# Design review: a helical minibinder against Rhizobium aspartate transaminase

This site on Rhizobium aspartate transaminase poses a problem of mixed chemistry. Leucine, isoleucine and valine side chains lie close to arginines, acidic residues and exposed backbone, so a binder has to cover nonpolar surface without leaving polar groups buried and unpaired. The binder here has 86 residues and meets the site with three helices. All structures and binding outcomes are computed predictions, not measurements.

Target sequence: MKALRDLSLGTLDPSYCQAEEGSNNAYAPRQGVPALVQLLGARFAVDASEVLVTAGASMGLTCAFLTCPPARPILLPSPGFPAYEATLRLLGRSVITYKLDHNWDANVLRMIEQEIPAAILLNSPGNPLGNVITDQQRQTVCDVAQACCVTLILDETYAGLEFSGSASTGPLLGEATGVIRIGSFSKRFAQPGLRIGYVIAGAKTCRQMADINWVLAMSPCVSSQLAAADLLMAEVKNPGRIKNTAGQLEASADLAMATLATHGIAALRPNGGPLLWIEFPGAQSTGAQLVAYCMEHASVIASPGEAFRRQGPPAIRCSYAIARYDIPAVFGRLGAALARWKSENSN

Starting binder sequence: MSEKERAIVVIEEEARELREVIKRFQRLLAEWLETPESEEERRQELARRTHAAYMEILSIYNYIMEIAEEYGVGHKDLEDIIERIM

This is the structural model for those sequences.
Amino acid sequence: MKALRDLSLGTLDPSYCQAEEGSNNAYAPRQGVPALVQLLGARFAVDASEVLVTAGASMGLTCAFLTCPPARPILLPSPGFPAYEATLRLLGRSVITYKLDHNWDANVLRMIEQEIPAAILLNSPGNPLGNVITDQQRQTVCDVAQACCVTLILDETYAGLEFSGSASTGPLLGEATGVIRIGSFSKRFAQPGLRIGYVIAGAKTCRQMADINWVLAMSPCVSSQLAAADLLMAEVKNPGRIKNTAGQLEASADLAMATLATHGIAALRPNGGPLLWIEFPGAQSTGAQLVAYCMEHASVIASPGEAFRRQGPPAIRCSYAIARYDIPAVFGRLGAALARWKSENSN
Amino acid sequence: MSEKERAIVVIEEEARELREVIKRFQRLLAEWLETPESEEERRQELARRTHAAYMEILSIYNYIMEIAEEYGVGHKDLEDIIERIM
Repeated sequence: MKALRDLSLGTLDPSYCQAEEGSNNAYAPRQGVPALVQLLGARFAVDASEVLVTAGASMGLTCAFLTCPPARPILLPSPGFPAYEATLRLLGRSVITYKLDHNWDANVLRMIEQEIPAAILLNSPGNPLGNVITDQQRQTVCDVAQACCVTLILDETYAGLEFSGSASTGPLLGEATGVIRIGSFSKRFAQPGLRIGYVIAGAKTCRQMADINWVLAMSPCVSSQLAAADLLMAEVKNPGRIKNTAGQLEASADLAMATLATHGIAALRPNGGPLLWIEFPGAQSTGAQLVAYCMEHASVIASPGEAFRRQGPPAIRCSYAIARYDIPAVFGRLGAALARWKSENSN
Repeated sequence: MSEKERAIVVIEEEARELREVIKRFQRLLAEWLETPESEEERRQELARRTHAAYMEILSIYNYIMEIAEEYGVGHKDLEDIIERIM
């Protein structure tokens, strides 16, 4: 029997470019490279039809937003990752927000019932606050969203980096209809350059997202997907790695906060991830001016609070995921500068 | 009018164009999603046009960001402009 030959494609055989014979030059299947899809399926205890590999978590988020009914807004956290709103603006989608404070779950539930958005986004561990959502809180939001026919998008980009004593992000109970989980290899595996993310969703939703992803970007880079599969296999062989990484980050966060405290600077304690939030109620300045001050007086680059929320006191977000032995010096300079700035810009 | 003020006018014009391309992208994507796979030639054409519209969105957005950076239009001012127009 003669092999089927596809003459409809515009791609060149590798021999025209002196490429190594047997090299894989084809596009991956729409869902992703089978090895990676299988590993993700096993990891999440889902069928392969419920997995989609994307070009980073950002493409996963884009595809997820595009599956949502266009007439209703998307409910986002405030403060939150700037790219959520920026992406939705590029897609022509309306945004509403819930306040991410100590009552955030009640705020979300009220907004779901009052506004009935197309979708809600939860981010845990969160950017910029380092907040971690408990399994019970997540399940409650999921149950209410499902009762109201509202899609729940879970941005799990920092999953695995929860600190000790923080609530876990365990599985959802029951059928998770209308839930879309977004993950990444950028943070957990420190491989932002791979540009590989993934989606876990019901089979119908995943198929729709795969179709959208194909139209927008085709399949993600094959070699990056194979590298991501290697990373997952390595984690199977060393399952304690991520817990050890989270423990090291927690120690770094504690050291950074203790260093700031010697200068009278209090920060919001993160419960996971690499990010620290510092705000100054009553100050007479902006986050942008504070960032400029930190650069000039501490040689530290931070992010201004207004990048993450429209309203609130001046704030900065900074990373403590630097070499731990540098933290006393770097956060010492930052703490001294912040203390001086605070005394100059308060009442 | 200062260079920054002129840059804002250009950003506003580009934001209005961006709004129109986004509308076209949304319409093309919706039509593509509703077109049966059996209509292979039509699906391929819609996919091509949808992809092109998406690339145009990214191109205009990047141009706006480049102008804003070059002429010192701050993040808040840029957000206000984009929100007002879109």

Each mutant is made from the current lead, initially the starting binder, and compared with it. All replacements are in the binder.

Mutant 1. Ile82Phe, in helix 3, is predicted to improve binding greatly. Both side chains rest against target Arg89, but a flat ring may cover the arginine's long chain and guanidinium group better. Elsewhere, binder Gln26 gains packing against target Gly92, and binder Trp32 reaches target Ile212. This mutant becomes the current lead.

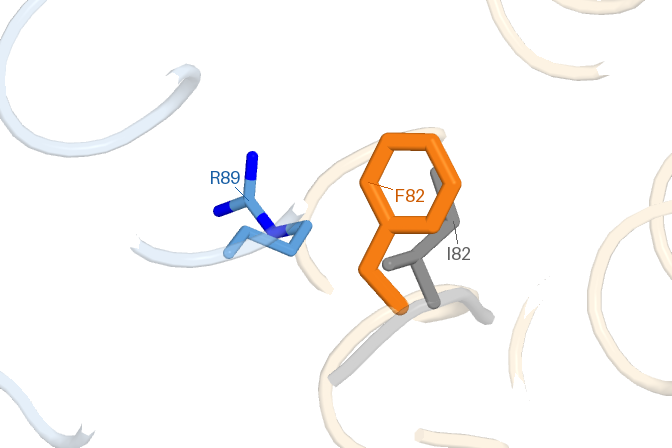
Ile82Phe beside target Arg89, with the old side chain in gray, the new one in orange and the target in blue. Each close-up shows one of several predicted models, with close polar atoms joined by dashes; only those that persist from model to model count as bonds in the text.

Mutant 2. With Ala47Ile in helix 2 and Glu83Asp in helix 3, computed binding goes down sharply. In the current lead, Ala47 just grazes target Val215, and Glu83 forms a salt bridge with target Arg310. The mutant cannot be placed reliably on the target. Crowding by isoleucine or the shorter reach of aspartate could be responsible, and this pair does not separate them. Neither is kept.

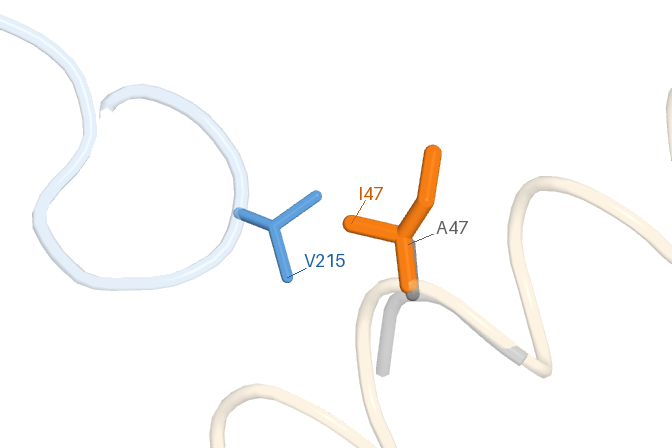
Ala47Ile near target Val215, superimposed on the earlier design's pose.

Mutant 3. Tyr61Leu, in helix 2, gives a much poorer predicted binder and is set aside. The tyrosine lies against target Leu90, whereas the leucine mutant has no dependable binding geometry. Leucine is still hydrophobic, so the reach or flat face of the ring may be what matters.

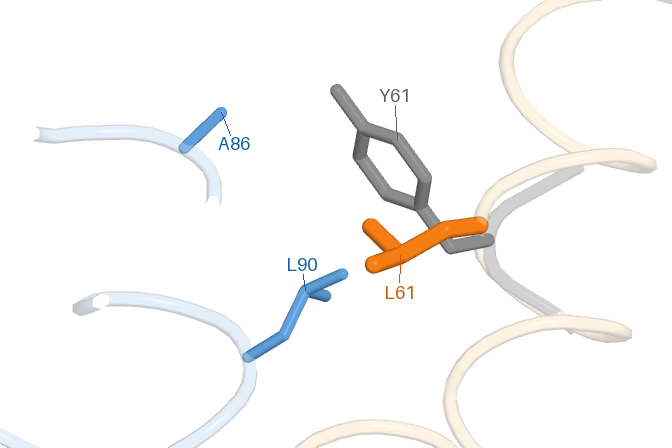
Tyr61Leu with target Ala86 and Leu90, superimposed on the earlier design's pose.

Mutant 4. His75Gly and Glu79Leu, both in helix 3, are together expected to reduce affinity. His75 touches target Ala307, while glycine makes no lasting contact and generally destabilizes helices. Glu79 forms salt bridges with target Arg89 and Arg310, although it also sits near the like charge of target Glu85. Leucine only brushes the arginines, and binder Gln26 loses its packing against target Gly92. Either replacement could account for the decline, and the current lead stands.

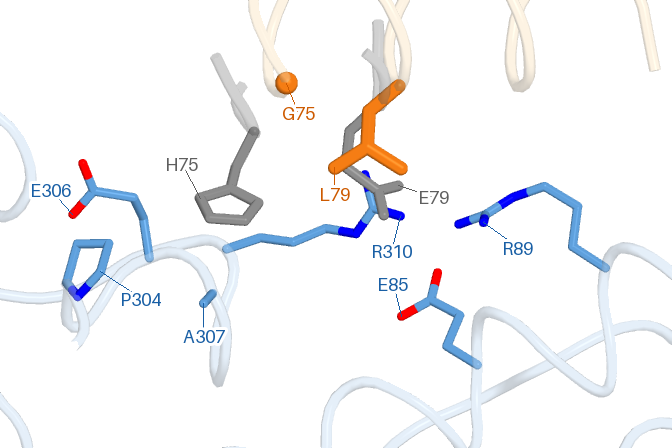
His75Gly and Glu79Leu among target Glu85, Arg89, Ala307 and Arg310.

Mutant 5. Thr50Asn, in helix 2, is predicted to impair binding severely. Threonine sits against target Val215, and with asparagine the complex becomes too uncertain to read. A likely reason is that threonine offers the valine a methyl group, while asparagine presents a polar amide. Thr50 stays.

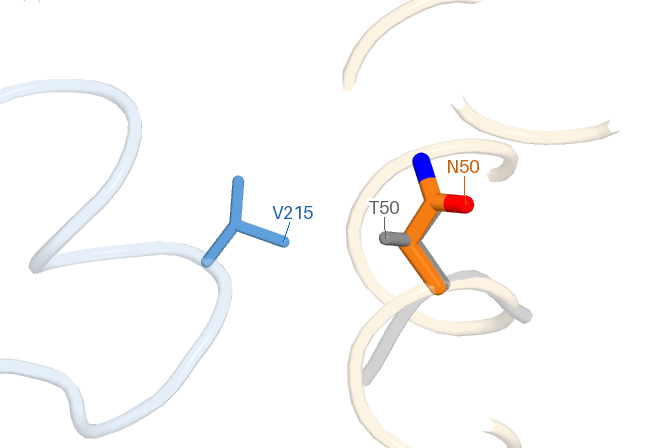
Thr50Asn beside target Val215, superimposed on the earlier design's pose.

Mutant 6. Combining Tyr61Phe in helix 2 with Glu79Ile in helix 3 sends computed binding far down. Phenylalanine preserves the contact with target Leu90. Isoleucine gives up the salt bridges to target Arg89 and Arg310 for a glancing contact with the latter, and binder Met86 loses its contact with Arg89. These changes point toward position 79, though a cost from removing the tyrosine hydroxyl cannot be excluded. Both replacements are dropped.

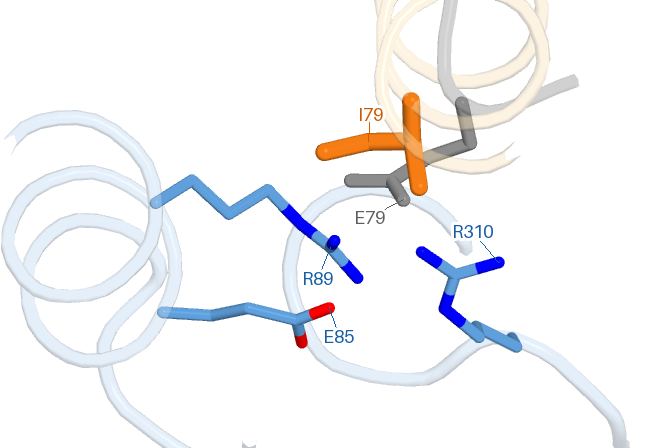
Glu79Ile with target Glu85, Arg89 and Arg310.

Mutant 7. Lys76Leu and Glu79Tyr, in helix 3, are expected to enhance affinity. Lys76 has no consistent partner, but leucine reaches target Glu306. Tyr79 trades the salt bridges for hydrogen bonds to the backbone of target Glu306 and Ala307, lies along target Arg310, and removes a negative charge near target Glu85. Unlike leucine or isoleucine at position 79, it appears to compensate for the lost ion pairs, although its effect is not separated from that of Leu76. Both enter the current lead.

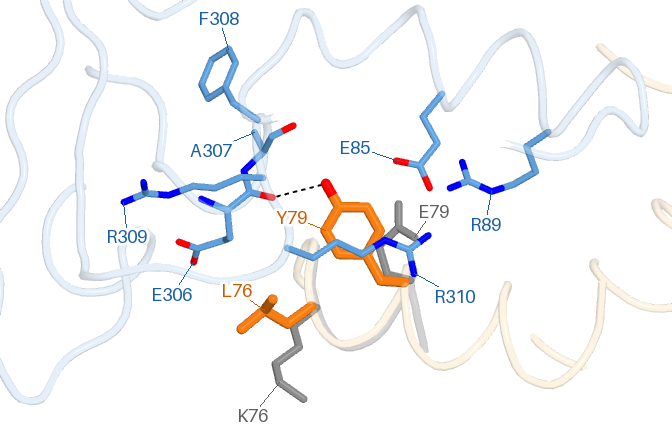
Lys76Leu and Glu79Tyr with target Glu85, Arg89 and the stretch from Glu306 to Arg310.

Mutant 8. Phe25Glu in helix 1 and Ile57Leu in helix 2 make a far poorer predicted binder, and neither is retained. In the current lead, Phe25 nestles among target Leu66, Leu91 and Leu216, while Ile57 meets target Leu90. No trustworthy arrangement emerges for the mutant. Burying a carboxylate among leucines is the likelier problem, but the altered branching at position 57 may contribute.

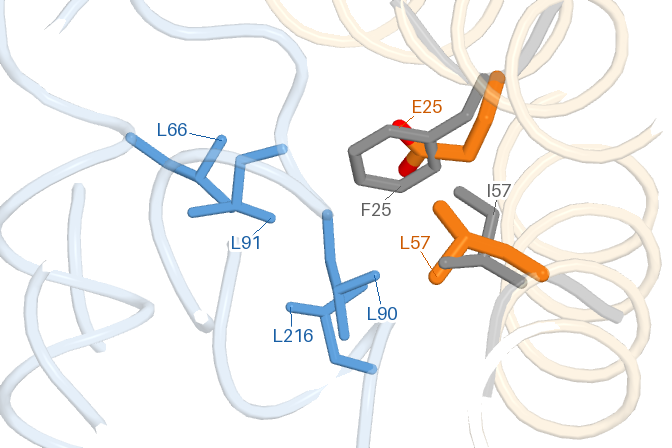
Phe25Glu and Ile57Leu with target Leu66, Leu90, Leu91 and Leu216, superimposed on the earlier design's pose.

Mutant 9. Thr50Ile, in helix 2, leaves computed binding about the same. Isoleucine contacts target Val215 as threonine does, while binder Gln26 loses its hydrogen bond to the backbone of target Leu91. Read alongside Thr50Asn, this suggests that position 50 needs some nonpolar, perhaps beta-branched, surface and can do without the hydroxyl. The current lead keeps threonine.

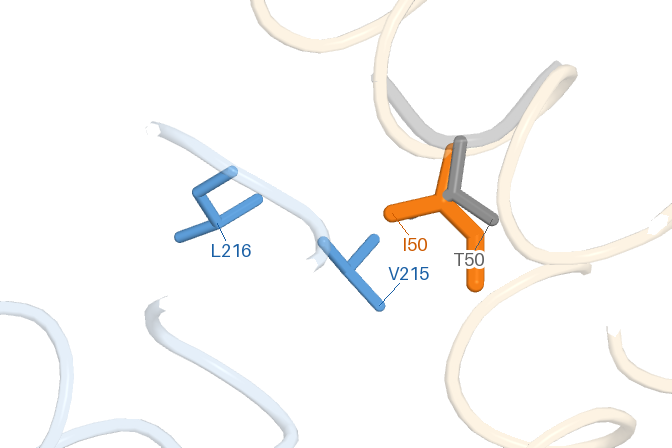
Thr50Ile beside target Val215 and Leu216.

Mutant 10. Ile22Asp, in helix 1, is expected to reduce affinity greatly. Isoleucine covers part of target Leu90, and the aspartate mutant has no well-defined placement. A short, charged side chain would probably shed water at considerable cost and gain little from a leucine. Ile22 remains.

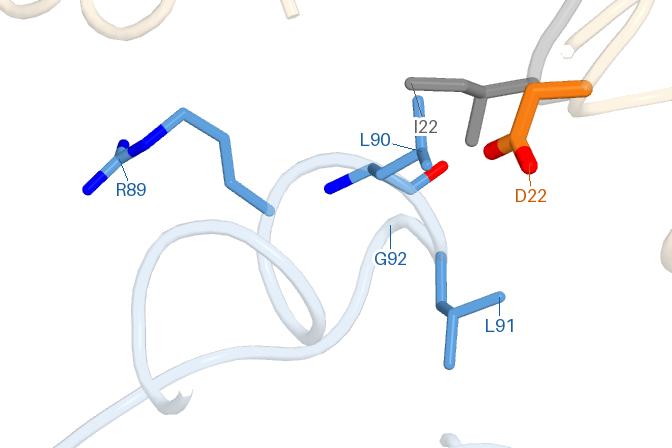
Ile22Asp with target Arg89, Leu90, Leu91 and Gly92.

Mutant 11. When Leu18Ile and Ile22His are made together in helix 1, computed binding goes down steeply. Both original residues touch target Leu90, but the mutant's contacts cannot be assigned with confidence. As with aspartate, the result fits a preference for a nonpolar residue at position 22, although the change of shape at position 18 may also matter. The pair is discarded.

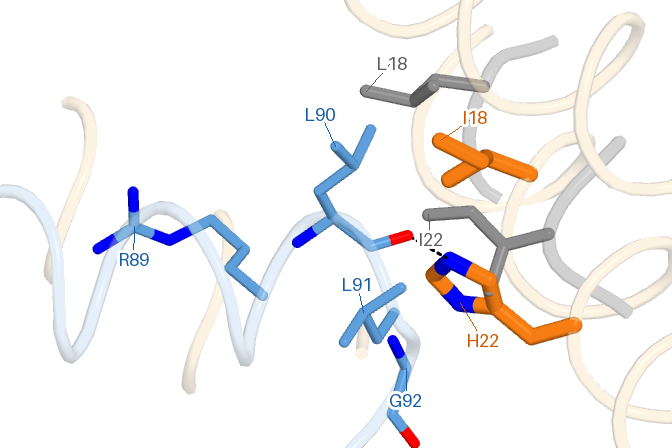
Leu18Ile and Ile22His with target Arg89, Leu90, Leu91 and Gly92.

Mutant 12. Phe82Lys, in helix 3, is predicted to impair binding strongly. The ring lies against target Arg89, whereas lysine makes only marginal contact. Lost packing and a positive charge beside the arginine plausibly both hurt. Phenylalanine stays, ranking above isoleucine and lysine here.

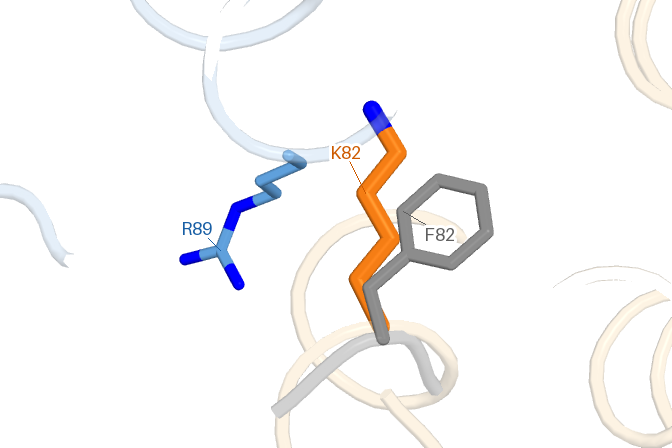
Phe82Lys beside target Arg89.

Mutant 13. Leu29Phe in helix 1, paired with Glu83Asp in helix 3, yields a better predicted binder. Phe29 keeps the leucine's contact with target Leu66 and extends to target Ile212. Asp83 preserves the salt bridge with target Arg310, while binder Gln26 loses its hydrogen bond to the backbone of target Leu91. Wider nonpolar coverage is a plausible source of the gain, though neither replacement is tested alone. Because aspartate is accommodated here, Ala47Ile becomes the stronger suspect in mutant 2. Phe29 and Asp83 are carried forward.

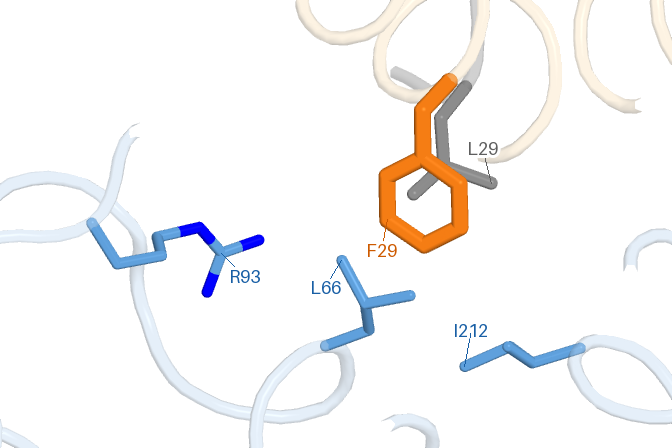
Leu29Phe with target Leu66, Arg93 and Ile212.

Mutant 14. Val9Ile in helix 1 and Met86Leu at the C-terminus have little effect on predicted affinity. Neither side chain at position 9 engages the target consistently, and leucine takes over the methionine's contact with target Arg89. Binder Tyr54 gains a contact with target Met59, without evident benefit. The current lead is unchanged.

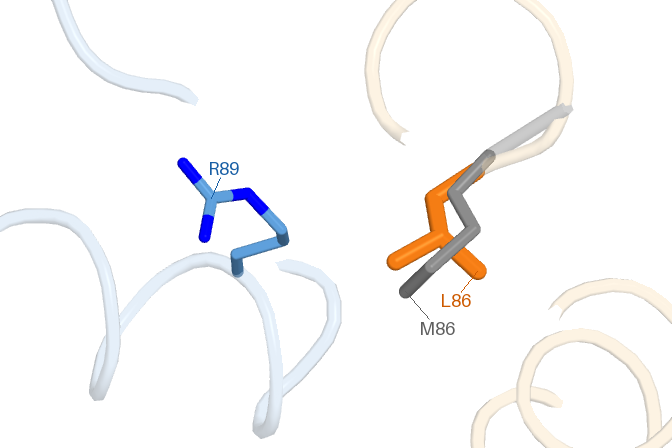
Met86Leu beside target Arg89.

Mutant 15. Gln26Thr and Trp32Ile, both in helix 1, bring a large drop in computed binding. In the current lead, Gln26 touches target Gly92 and hydrogen bonds to its backbone, while Trp32 spans target Asp211, Ile212 and Val215. The mutant's position on the target is unresolved. Both new side chains are shorter and beta-branched, so either may fail to reach those partners. Neither is adopted.

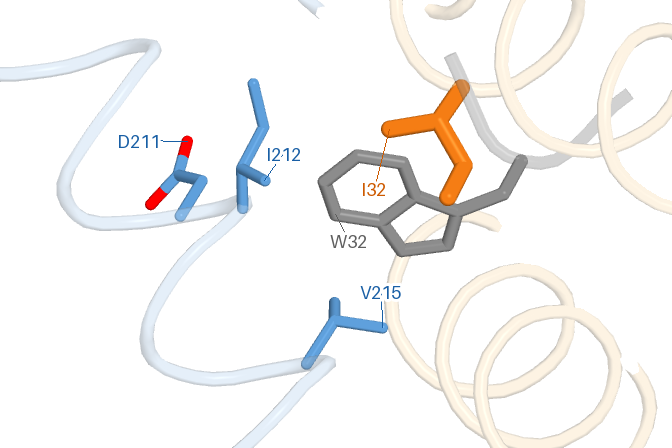
Trp32Ile with target Asp211, Ile212 and Val215.

The best design overall is mutant 13, which carries Leu29Phe, Lys76Leu, Glu79Tyr, Ile82Phe and Glu83Asp. It is a far better predicted binder than the starting design, and its interface is modelled with confidence.

Final binder sequence: MSEKERAIVVIEEEARELREVIKRFQRLFAEWLETPESEEERRQELARRTHAAYMEILSIYNYIMEIAEEYGVGHLDLYDIFDRIM

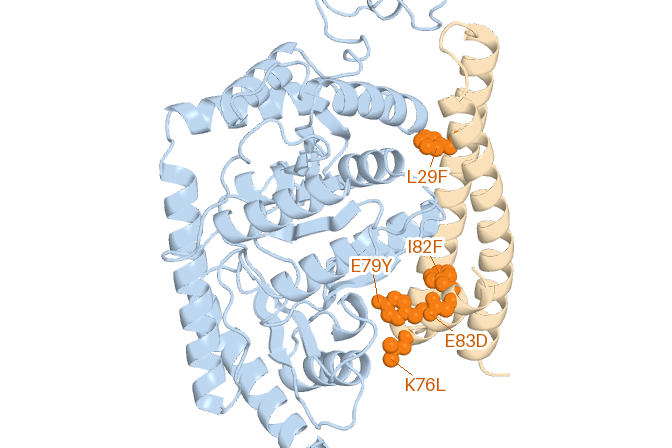
The final complex, with the target in pale blue, the binder in pale orange and the side chains that differ from the start as orange spheres.

Against this target, the predictions favor broad nonpolar coverage from binder helices 1 and 2. Aromatic residues at binder positions 25, 29 and 32 cover the target surface formed by Leu66, Leu91, Ile212, Val215 and Leu216. Target Leu90 is best served by aliphatic side chains at binder positions 18, 22 and 57 and a ring at 61. Beside target Val215, threonine or isoleucine suits binder position 50, and position 47 is probably best kept small. Binder Gln26 and His51 add hydrogen bonds to the target backbone, though their individual value is untested.

On helix 3, the predictions favor rings against the target's arginines: phenylalanine at position 82 for Arg89, and tyrosine at 79 for Arg310 and the nearby backbone, accompanied by leucine at 76. Either acidic residue at binder position 83 maintains the salt bridge to target Arg310. The changes to avoid, with less certainty where they are tested only in pairs, are charged or strongly polar side chains at binder positions 22, 25 and 50, a positive charge at 82, aliphatic residues at 61 or 79, and shorter side chains at 26 and 32.